The target is a DUF7587 domain-containing protein from the Colletotrichum orbiculare species complex, a group of plant-pathogenic fungi; the sequence shown may be one domain of it.

Target sequence: MAGDRTFYRVQSDQSFTHYNEEVGFAPQGHYYMNYDHWVTKDRIEAHLNWKARPLEPSPFISVFDNLDAKRRATMLKDVRHTGVFVAEIRVSSPESESLDVGYANDKTLPVLTTMDETGVCTSAFFSTHDARRYLAVDHRVSQLSEWFTLSSIPHNMIVSKTFV

The binder is a nanobody of 116 residues, numbered here sequentially along the chain rather than by an antibody scheme.

Starting nanobody sequence: EVQLVESGGGLVQAGGSLRLSCAASGSDFSRSRLGWYRQAPGKQRVVVASINRDGSTNYSNSVKGRFTISRDNAKNTVYLQMNSLKPEDTAVYYCWLLTGSLRQYWGQGTQVTVSS

In silico complex, binder last:
């Protein structure tokens, strides 16, 4: 379909993000989705710090916009993750929005949003490129092909899964 | 708390015009995206028109050329001018606001009925 976006989620048994075949991907945190609170340099970098033990469960879910996901999946196996798979995620007809971010909401971050059949915004995706540009996220902890969402990825967006 | 109050709905003959208004409070209106959605009986709510914070507009194909969305940031008000109304435009029209923090708010809706 014109306007659709494809992402790839790398998941393992050791991932903080929960996966359920009937529900999809759910973030570890069950906080209200307050974008002002969560979309900051420090919180994004804390999410990307693989070896840190976070004080707050992260609401972020990392995805890739290309098949660098396969390289990440291989790396997870190399460090002995189990149950590693790559999920293909199709986001239907997302719209571009501007998210107010920064210390005093003085910056804007481009995001892709989608809505359910009742008009409720269900997902917002933003890129590492934009996180580096607008929030100064450290390039050494992230990959340019990596994107983030602050919401669940429902099972109806998951087109396929490939175990590695 | 953001509140949205619609007005201007009613009964009109086909070919006629109505102007809907939606006054917003409790938000930074100038940094918000505004829109109008409608829900016909037995159908899903669908987008009619939207207007970005920079004033650029989007319309569904069914209303292009007949409807005009506009905003007045000084009055915290968004408008929908509806011309050349058709019976198919009969619906409850909802004001919609998306804040810069991606929080969504809906008005209670106003009925528009277009008689043939």
């Amino acid at each position: 379909m014109a306007g659709d976006r494809t992402f790839y989620r790398v998941q393992s048994d050791q991932s903080f993000t929960h996966y359920n075949e009937e529900v999809g991907f759910a973030p570890q945190g069950h906080y209200y989705m307050n974008y002002d609170h969560w979309v900051t340099k420090d919180r994004i970098e804390a999410h990307l710090n693989w070896k840190a033990r976070p004080l707050e469960p992260s609401p972020f879910i990392s995805v890739f916009d290309n098949l660098d996901a396969k390289r990440r999946a291989t790396m997870l196996k190399d460090v002995r993750h189990t149950g590693v798979f790559v999920a293909e995620i199709r986001v239907s007809s997302p719209e571009s929005e501007s998210l107010d971010v920064g210390y005093a909401n003085d910056k804007t971050l481009p995001v892709l949003t989608t809505m359910d059949e009742t008009g409720v915004c269900t997902s917002a995706f933003f890129s590492t490129h934009d996180a580096r540009r607008y929030l100064a996220v450290d390039h050494r902890v992230s990959q340019l092909s990596e994107w983030f969402t602050l919401s669940s990825i429902p099972h109806n967006m998951i087109v396929s899964k490939t175990f590695v | 708390e953001v509140q949205l109050v619609e007005s201007g709905g009613g009964l009109v003959q086909a070919g006629g015009s109505l102007r809907l208004s939606c006054a917003a409070s409790g938000s930074d209106f100038s940094r918000s995206r505004l829109g109008w959605y409608r829900q016909a009986p037995g159908k899903q709510r669908v987008v009619v028109a939207s207007i970005n914070r920079d004033g650029s507009t989007n319309y569904s194909n069914s209303v292009k050329g007949r409807f005009t969305i506009s905003r007045d940031n000084a009055k915290n008000t968004v408008y929908l001018q509806m011309n050349s109304l058709k019976p198919e435009d009969t619906a409850v029209y909802y004001c919609w606001l998306l804040t810069g923090s991606l929080r969504q708010y809906w008005g209670q809706g106003t009925q528009v009925t277009v008689s043939s």

The site on the target combines an acidic strand with a more hydrophobic neighbourhood. Glu95, Glu97, Ser98, Leu99 and Asp100 lie along one stretch, with Thr108, Thr113 and Met115 on nearby strands. Tyr35 and Asp36 sit in a short helix, Asn105 in a loop, and the loop from Glu117 to Cys121 forms another edge. In the starting model, the binder's Arg31 and Arg53 form salt bridges with Asp100, and Arg33 does so with Glu95 and Glu97. Leu102, in CDR3, packs against Tyr35, Leu99 and Thr113, while Gln104 reaches Val120 and Cys121. All structures and outcomes are computed, not measured: each reported effect rests on how a structure prediction model rates the interface. Whether any of these designs binds is unknown.

Trial 1 combines two CDR3 mutations, G100L and L102F. The pair underperforms the starting design in silico, so the starting design stays in place. Before the change, Gly100 makes a backbone-to-backbone hydrogen bond with the target's Asp100, and Leu102 packs on Tyr35, Leu99 and Thr113. The variant's placement is too uncertain for its new contacts to be read. Both new side chains are larger, and crowding is a possible reason, but the trial cannot say which one matters more.

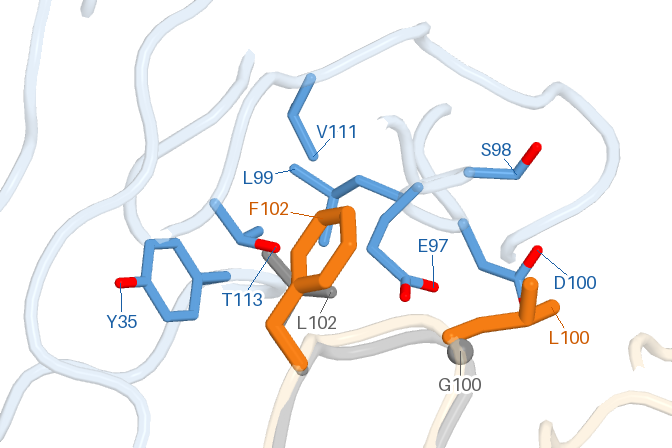
Mutations G100L and L102F, with the variant laid onto the earlier pose, old side chains in gray, new ones in orange, and target residues including Tyr35, Leu99, Asp100 and Thr113 in blue. The close-ups each come from a single predicted structure, whose polar contacts are dashed; the text goes by what most predictions agree on, which may be fewer bonds.

Trial 2 pairs R103S with Q104Y, near the end of CDR3. In silico, this double mutant also underperforms the best design so far, and it is set aside. Arg103 has no lasting contact with the target beforehand. Gln104 packs on Val120 and Cys121, and its side chain hydrogen-bonds to the backbone of Cys121. No trustworthy arrangement of the variant emerges, so the contacts do not explain the result.

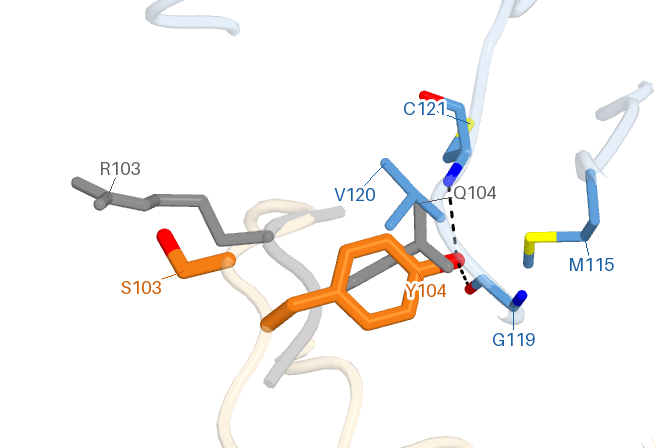
Mutations R103S and Q104Y, drawn with target residues Met115, Gly119, Val120 and Cys121.

Trial 3 joins D28N in CDR1 to N52S in CDR2. The combination outperforms the best design so far in silico and is carried forward. Neither position has a steady contact with the target before or after, so any effect is indirect. Elsewhere, Leu102 now also packs on Glu97, while Arg33 keeps its salt bridge with Glu97 but loses the one with Glu95. D28N removes a negative charge from a binder that faces an acidic site, which may help; the two mutations are not separated.

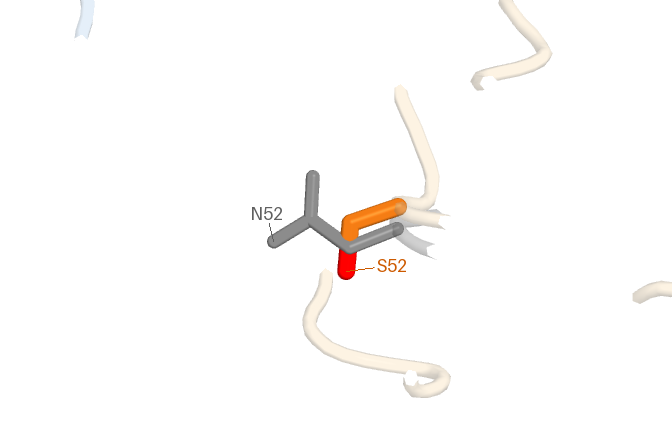
Mutation N52S in CDR2, where no target residue is close enough to be drawn.

Trial 4 makes a single mutation, L102I. It underperforms the best design so far by a wide margin in silico, and Leu102 is kept. Leu102 packs on Tyr35, Glu97, Leu99 and Thr113; the contacts of Ile102 cannot be read with confidence. Isoleucine is as hydrophobic as leucine and of the same size, but branches differently, so side-chain shape probably matters here.

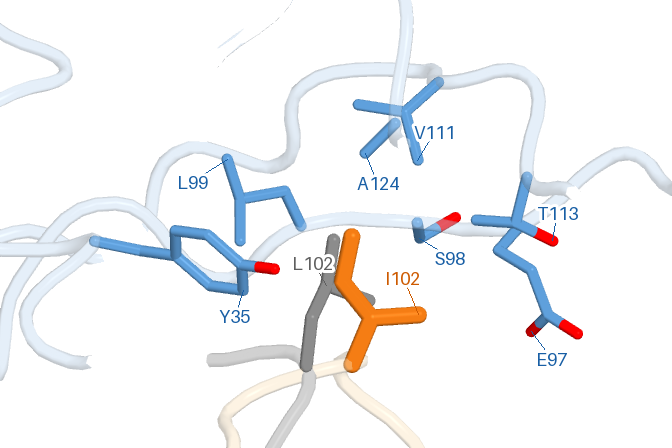
Mutation L102I, with nearby target residues including Tyr35, Glu97, Leu99 and Thr113.

Trial 5 brings together R33Y in CDR1 and G100E in CDR3. Far behind the best design so far in silico, the pair is not adopted. Arg33 starts with a salt bridge to Glu97, and Gly100 with its backbone hydrogen bond to the backbone of Asp100. The model does not settle on a dependable interface for the variant. Taking away a positive charge and adding a negative one suits an acidic surface poorly, a likely reason for the drop, though the shares of the two mutations remain unknown.

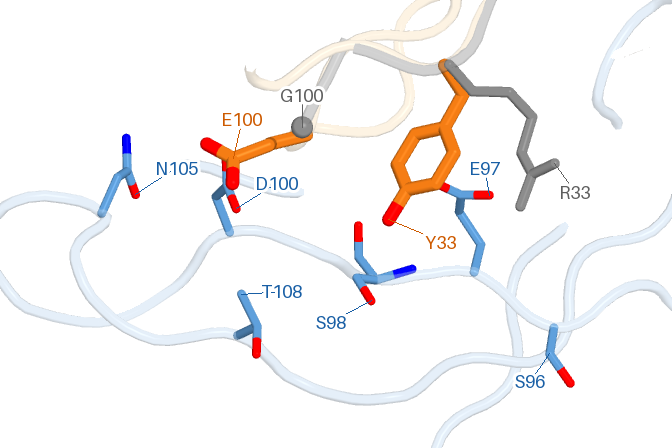
Mutations R33Y and G100E laid onto the earlier pose, with target residues including Glu97, Ser98, Asp100 and Asn105.

Trial 6 tests Q104Y alone. The single mutation underperforms the best design so far in silico, and Gln104 remains. That residue packs on Val120 and Cys121 and hydrogen-bonds through its side chain to the backbone of Cys121. What Tyr104 would do in its place is not reliably predicted, so the cause stays open.

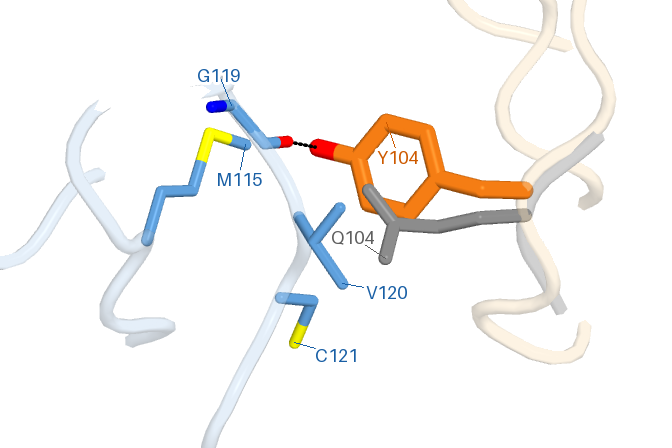
Mutation Q104Y beside target residues Met115, Gly119, Val120 and Cys121.

Trial 7 couples R31Q in CDR1 with S101Y in CDR3. This variant underperforms by a large margin in silico, leaving the best design so far unchanged. Arg31 forms a salt bridge with Asp100, whereas Ser101 only grazes Tyr35, Asp36 and Leu99. The new contacts are not resolved. Glutamine is polar but uncharged and cannot replace the salt bridge, which may account for part of the loss; the bulkier Tyr101 may also contribute.

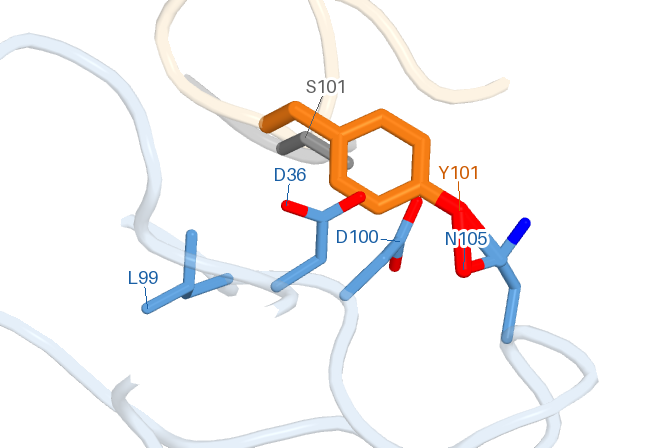
Mutation S101Y, with target residues Asp36, Leu99, Asp100 and Asn105.

Trial 8 changes two CDR1 arginines at once, with R31T and R33Q. The best design so far keeps its place, since the double mutant underperforms it in silico. Arg31 pairs with Asp100 and Arg33 with Glu97 before the change. The variant has no pose firm enough to interpret, but neither replacement carries a charge, so the loss of both salt bridges is a plausible reason.

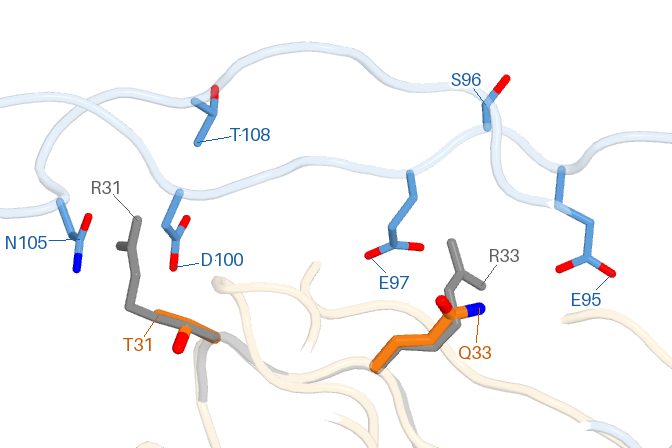
Mutations R31T and R33Q laid onto the earlier pose, with target residues including Glu95, Glu97, Asp100 and Asn105.

Trial 9 introduces S101K in CDR3. In silico it performs on a par with the best design so far, and the mutation is not carried forward. Ser101 touches the target only lightly, whereas Lys101 packs on Asp36, forms a salt bridge with it and hydrogen-bonds to Asn105. At the same time, Leu102 loses its packing on Glu97. The new charged contact may be offset by changes elsewhere.

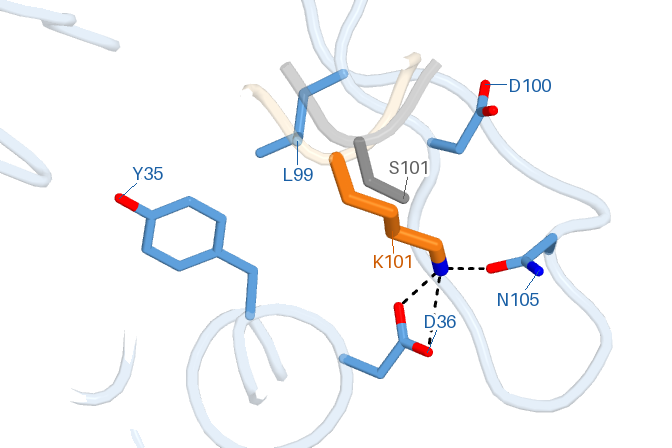
Mutation S101K, with target residues Tyr35, Asp36, Leu99, Asp100 and Asn105.

Trial 10 sets L98R alongside Q104Y, both in CDR3. Together they outperform the best design so far in silico, and both are carried forward. Leu98 packs on Glu97; Arg98 forms a salt bridge with it. Tyr104 keeps the packing on Val120 and Cys121 and the side-chain hydrogen bond to the backbone of Cys121, and adds one to the backbone of Gly119. Arg33 regains its salt bridge with Glu95, while Trp96 loses its packing on Met115. Because Q104Y alone underperforms in the same background, the gain depends on L98R being present, plausibly through its charge; L98R alone is untested.

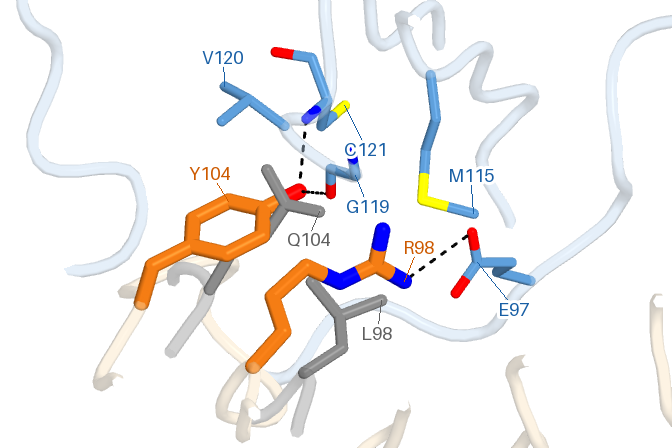
Mutations L98R and Q104Y, with target residues Glu97, Met115, Gly119, Val120 and Cys121.

Trial 11 replaces two arginines through R31N in CDR1 and R53S in CDR2. The result is a steep fall in silico: the variant strongly underperforms the best design so far and is dropped. Both arginines form salt bridges with Asp100, and Arg53 also packs on Ser98 and hydrogen-bonds to its backbone. The variant's own contacts are unclear. Removing both positive partners of Asp100 probably hurts.

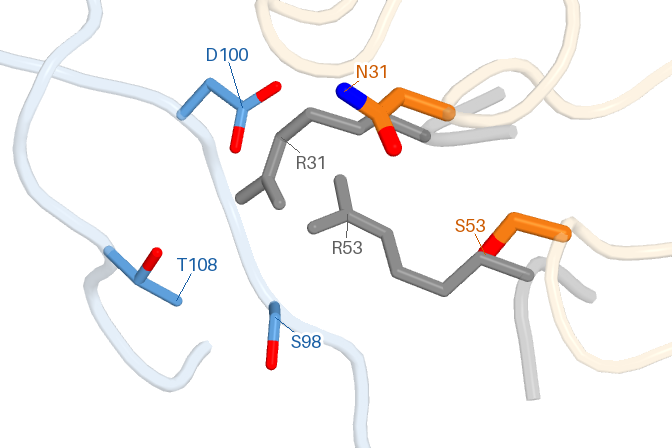
Mutations R31N and R53S, with target residues Ser98, Asp100 and Thr108.

Trial 12 substitutes only the CDR2 arginine, with R53Y. It neither outperforms nor underperforms the best design so far in silico, and Arg53 is retained. Tyr53 gives up the salt bridge with Asp100 and the hydrogen bond to the backbone of Ser98, leaving only a slight touch on Ser98. With Arg31 still present, the charge at position 53 seems dispensable.

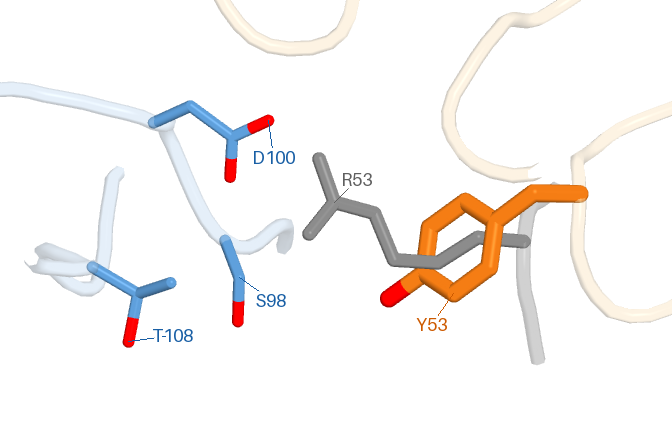
Mutation R53Y, with target residues Ser98, Asp100 and Thr108.

Trial 13 shortens a CDR3 side chain with W96S. The mutation outperforms the best design so far by a wide margin in silico and is carried forward. Trp96 makes only marginal contact with Gly119, and Ser96 has no steady contact at all. The gain appears at the binder's Tyr37, a framework residue, which now packs on Gly119 and Val120 and hydrogen-bonds to the backbone of Gly119. Removing the bulky ring may give Tyr37 room to do so.

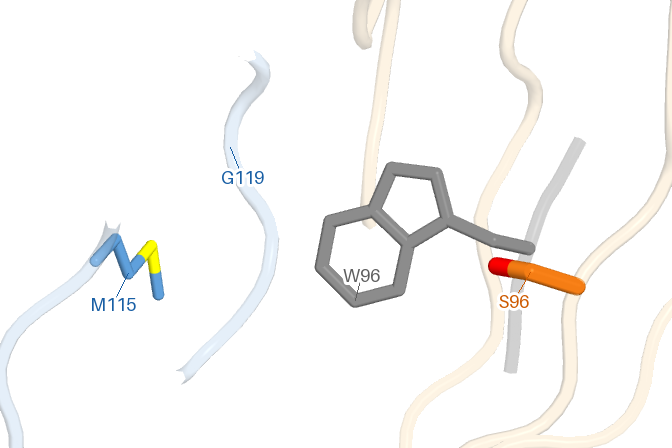
Mutation W96S, with target residues Met115 and Gly119.

Trial 14 pairs R33F in CDR1 with R98Y in CDR3. Measured against the best design so far, it underperforms heavily in silico and goes no further. Arg33 and Arg98 both form salt bridges with Glu97, and the variant yields no interface that can be read reliably. Two uncharged aromatic side chains cannot restore those salt bridges, the likeliest reason for the loss.

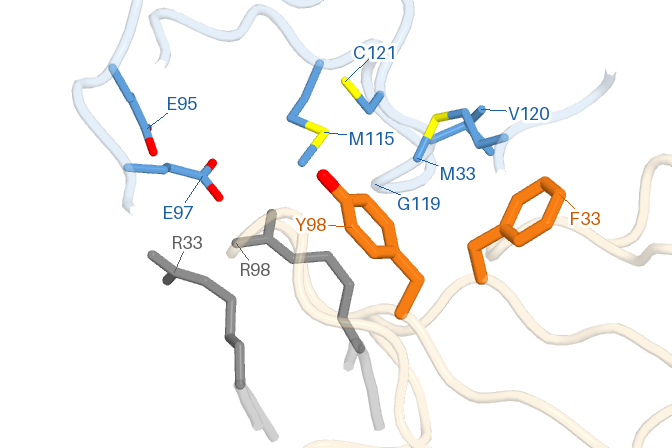
Mutations R33F and R98Y, with target residues including Glu95, Glu97, Gly119 and Val120.

Trial 15 places two leucines in CDR3, through G100L and R103L. The pair underperforms in silico, and the best design so far stands. Leu100 keeps the backbone-to-backbone hydrogen bond with Asp100 and packs on that residue. Arg103 only brushes the target's Asn34; Leu103 lightly touches Tyr32, Met33 and Asn34. Ser101 gains a backbone-to-backbone hydrogen bond with Tyr35, but Arg53 loses its salt bridge with Asp100. The added hydrophobic contacts may not repay the lost charge interactions, though R53Y shows that losing that salt bridge need not be costly by itself.

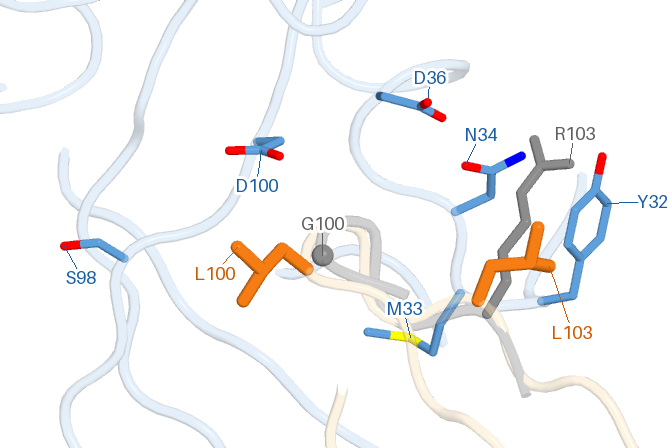
Mutations G100L and R103L, with target residues including Tyr32, Met33, Asn34 and Asp100.

Trial 16 consists of R33P in CDR1. The mutation underperforms by a large margin in silico, so Arg33 stays. Its salt bridge with Glu97 has no possible equivalent in proline, and the variant's placement is again unreliable. Lost charge is a reasonable explanation, although proline also restricts the backbone.

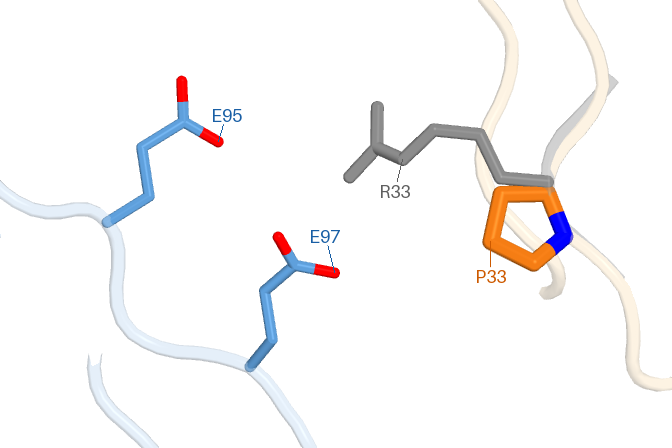
Mutation R33P laid onto the earlier pose, with target residues Glu95 and Glu97.

The best design overall is the one reached with W96S. It carries D28N, N52S, W96S, L98R and Q104Y, and far outperforms the starting design in silico.

Best nanobody sequence: EVQLVESGGGLVQAGGSLRLSCAASGSNFSRSRLGWYRQAPGKQRVVVASISRDGSTNYSNSVKGRFTISRDNAKNTVYLQMNSLKPEDTAVYYCSLRTGSLRYYWGQGTQVTVSS

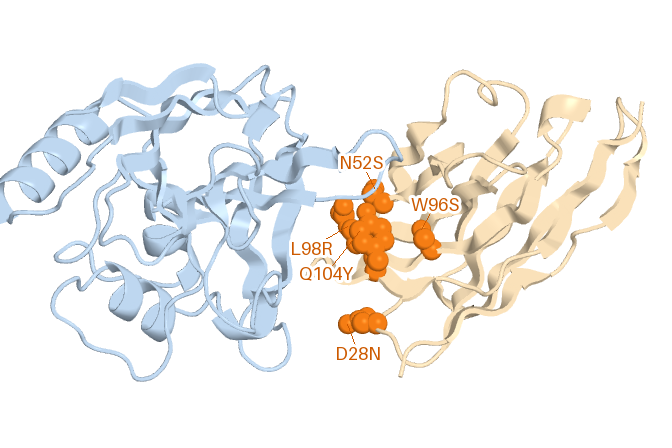
The whole complex, with the target in pale blue, the binder in pale orange, and the side chains that differ from the start as orange spheres.

The predictions favor a binder that brings positive charge to the target's acidic strand. Arg33 and Arg98 face Glu97, and Arg31 faces Asp100. Every replacement of Arg33 underperforms, including proline alone; Arg31 is replaced only in pairs, so its own weight is less certain. Arg53 also meets Asp100 in the model, but tyrosine there does equally well. Position 102 favors leucine, packed on Tyr35, Leu99 and Cys121; isoleucine is strongly disfavored, and phenylalanine fails in a pair. Gly100 is best left alone, with the caution that its replacements by leucine or glutamate always come with another mutation. Ser101 tolerates lysine without benefit, and tyrosine there appears only in a losing pair.

Along the loop from Thr118 to Cys121, the predictions favor aromatic contacts from Tyr37, Tyr104 and Trp106, with Val46 and Val47 adding packing. Tyr104 is favored only together with Arg98, and a small residue at position 96 is preferred to tryptophan. What to avoid, on this evidence, is uncharged side chains in place of Arg33, added negative charge facing the acidic strand, and bulk at position 96 that earns little contact of its own.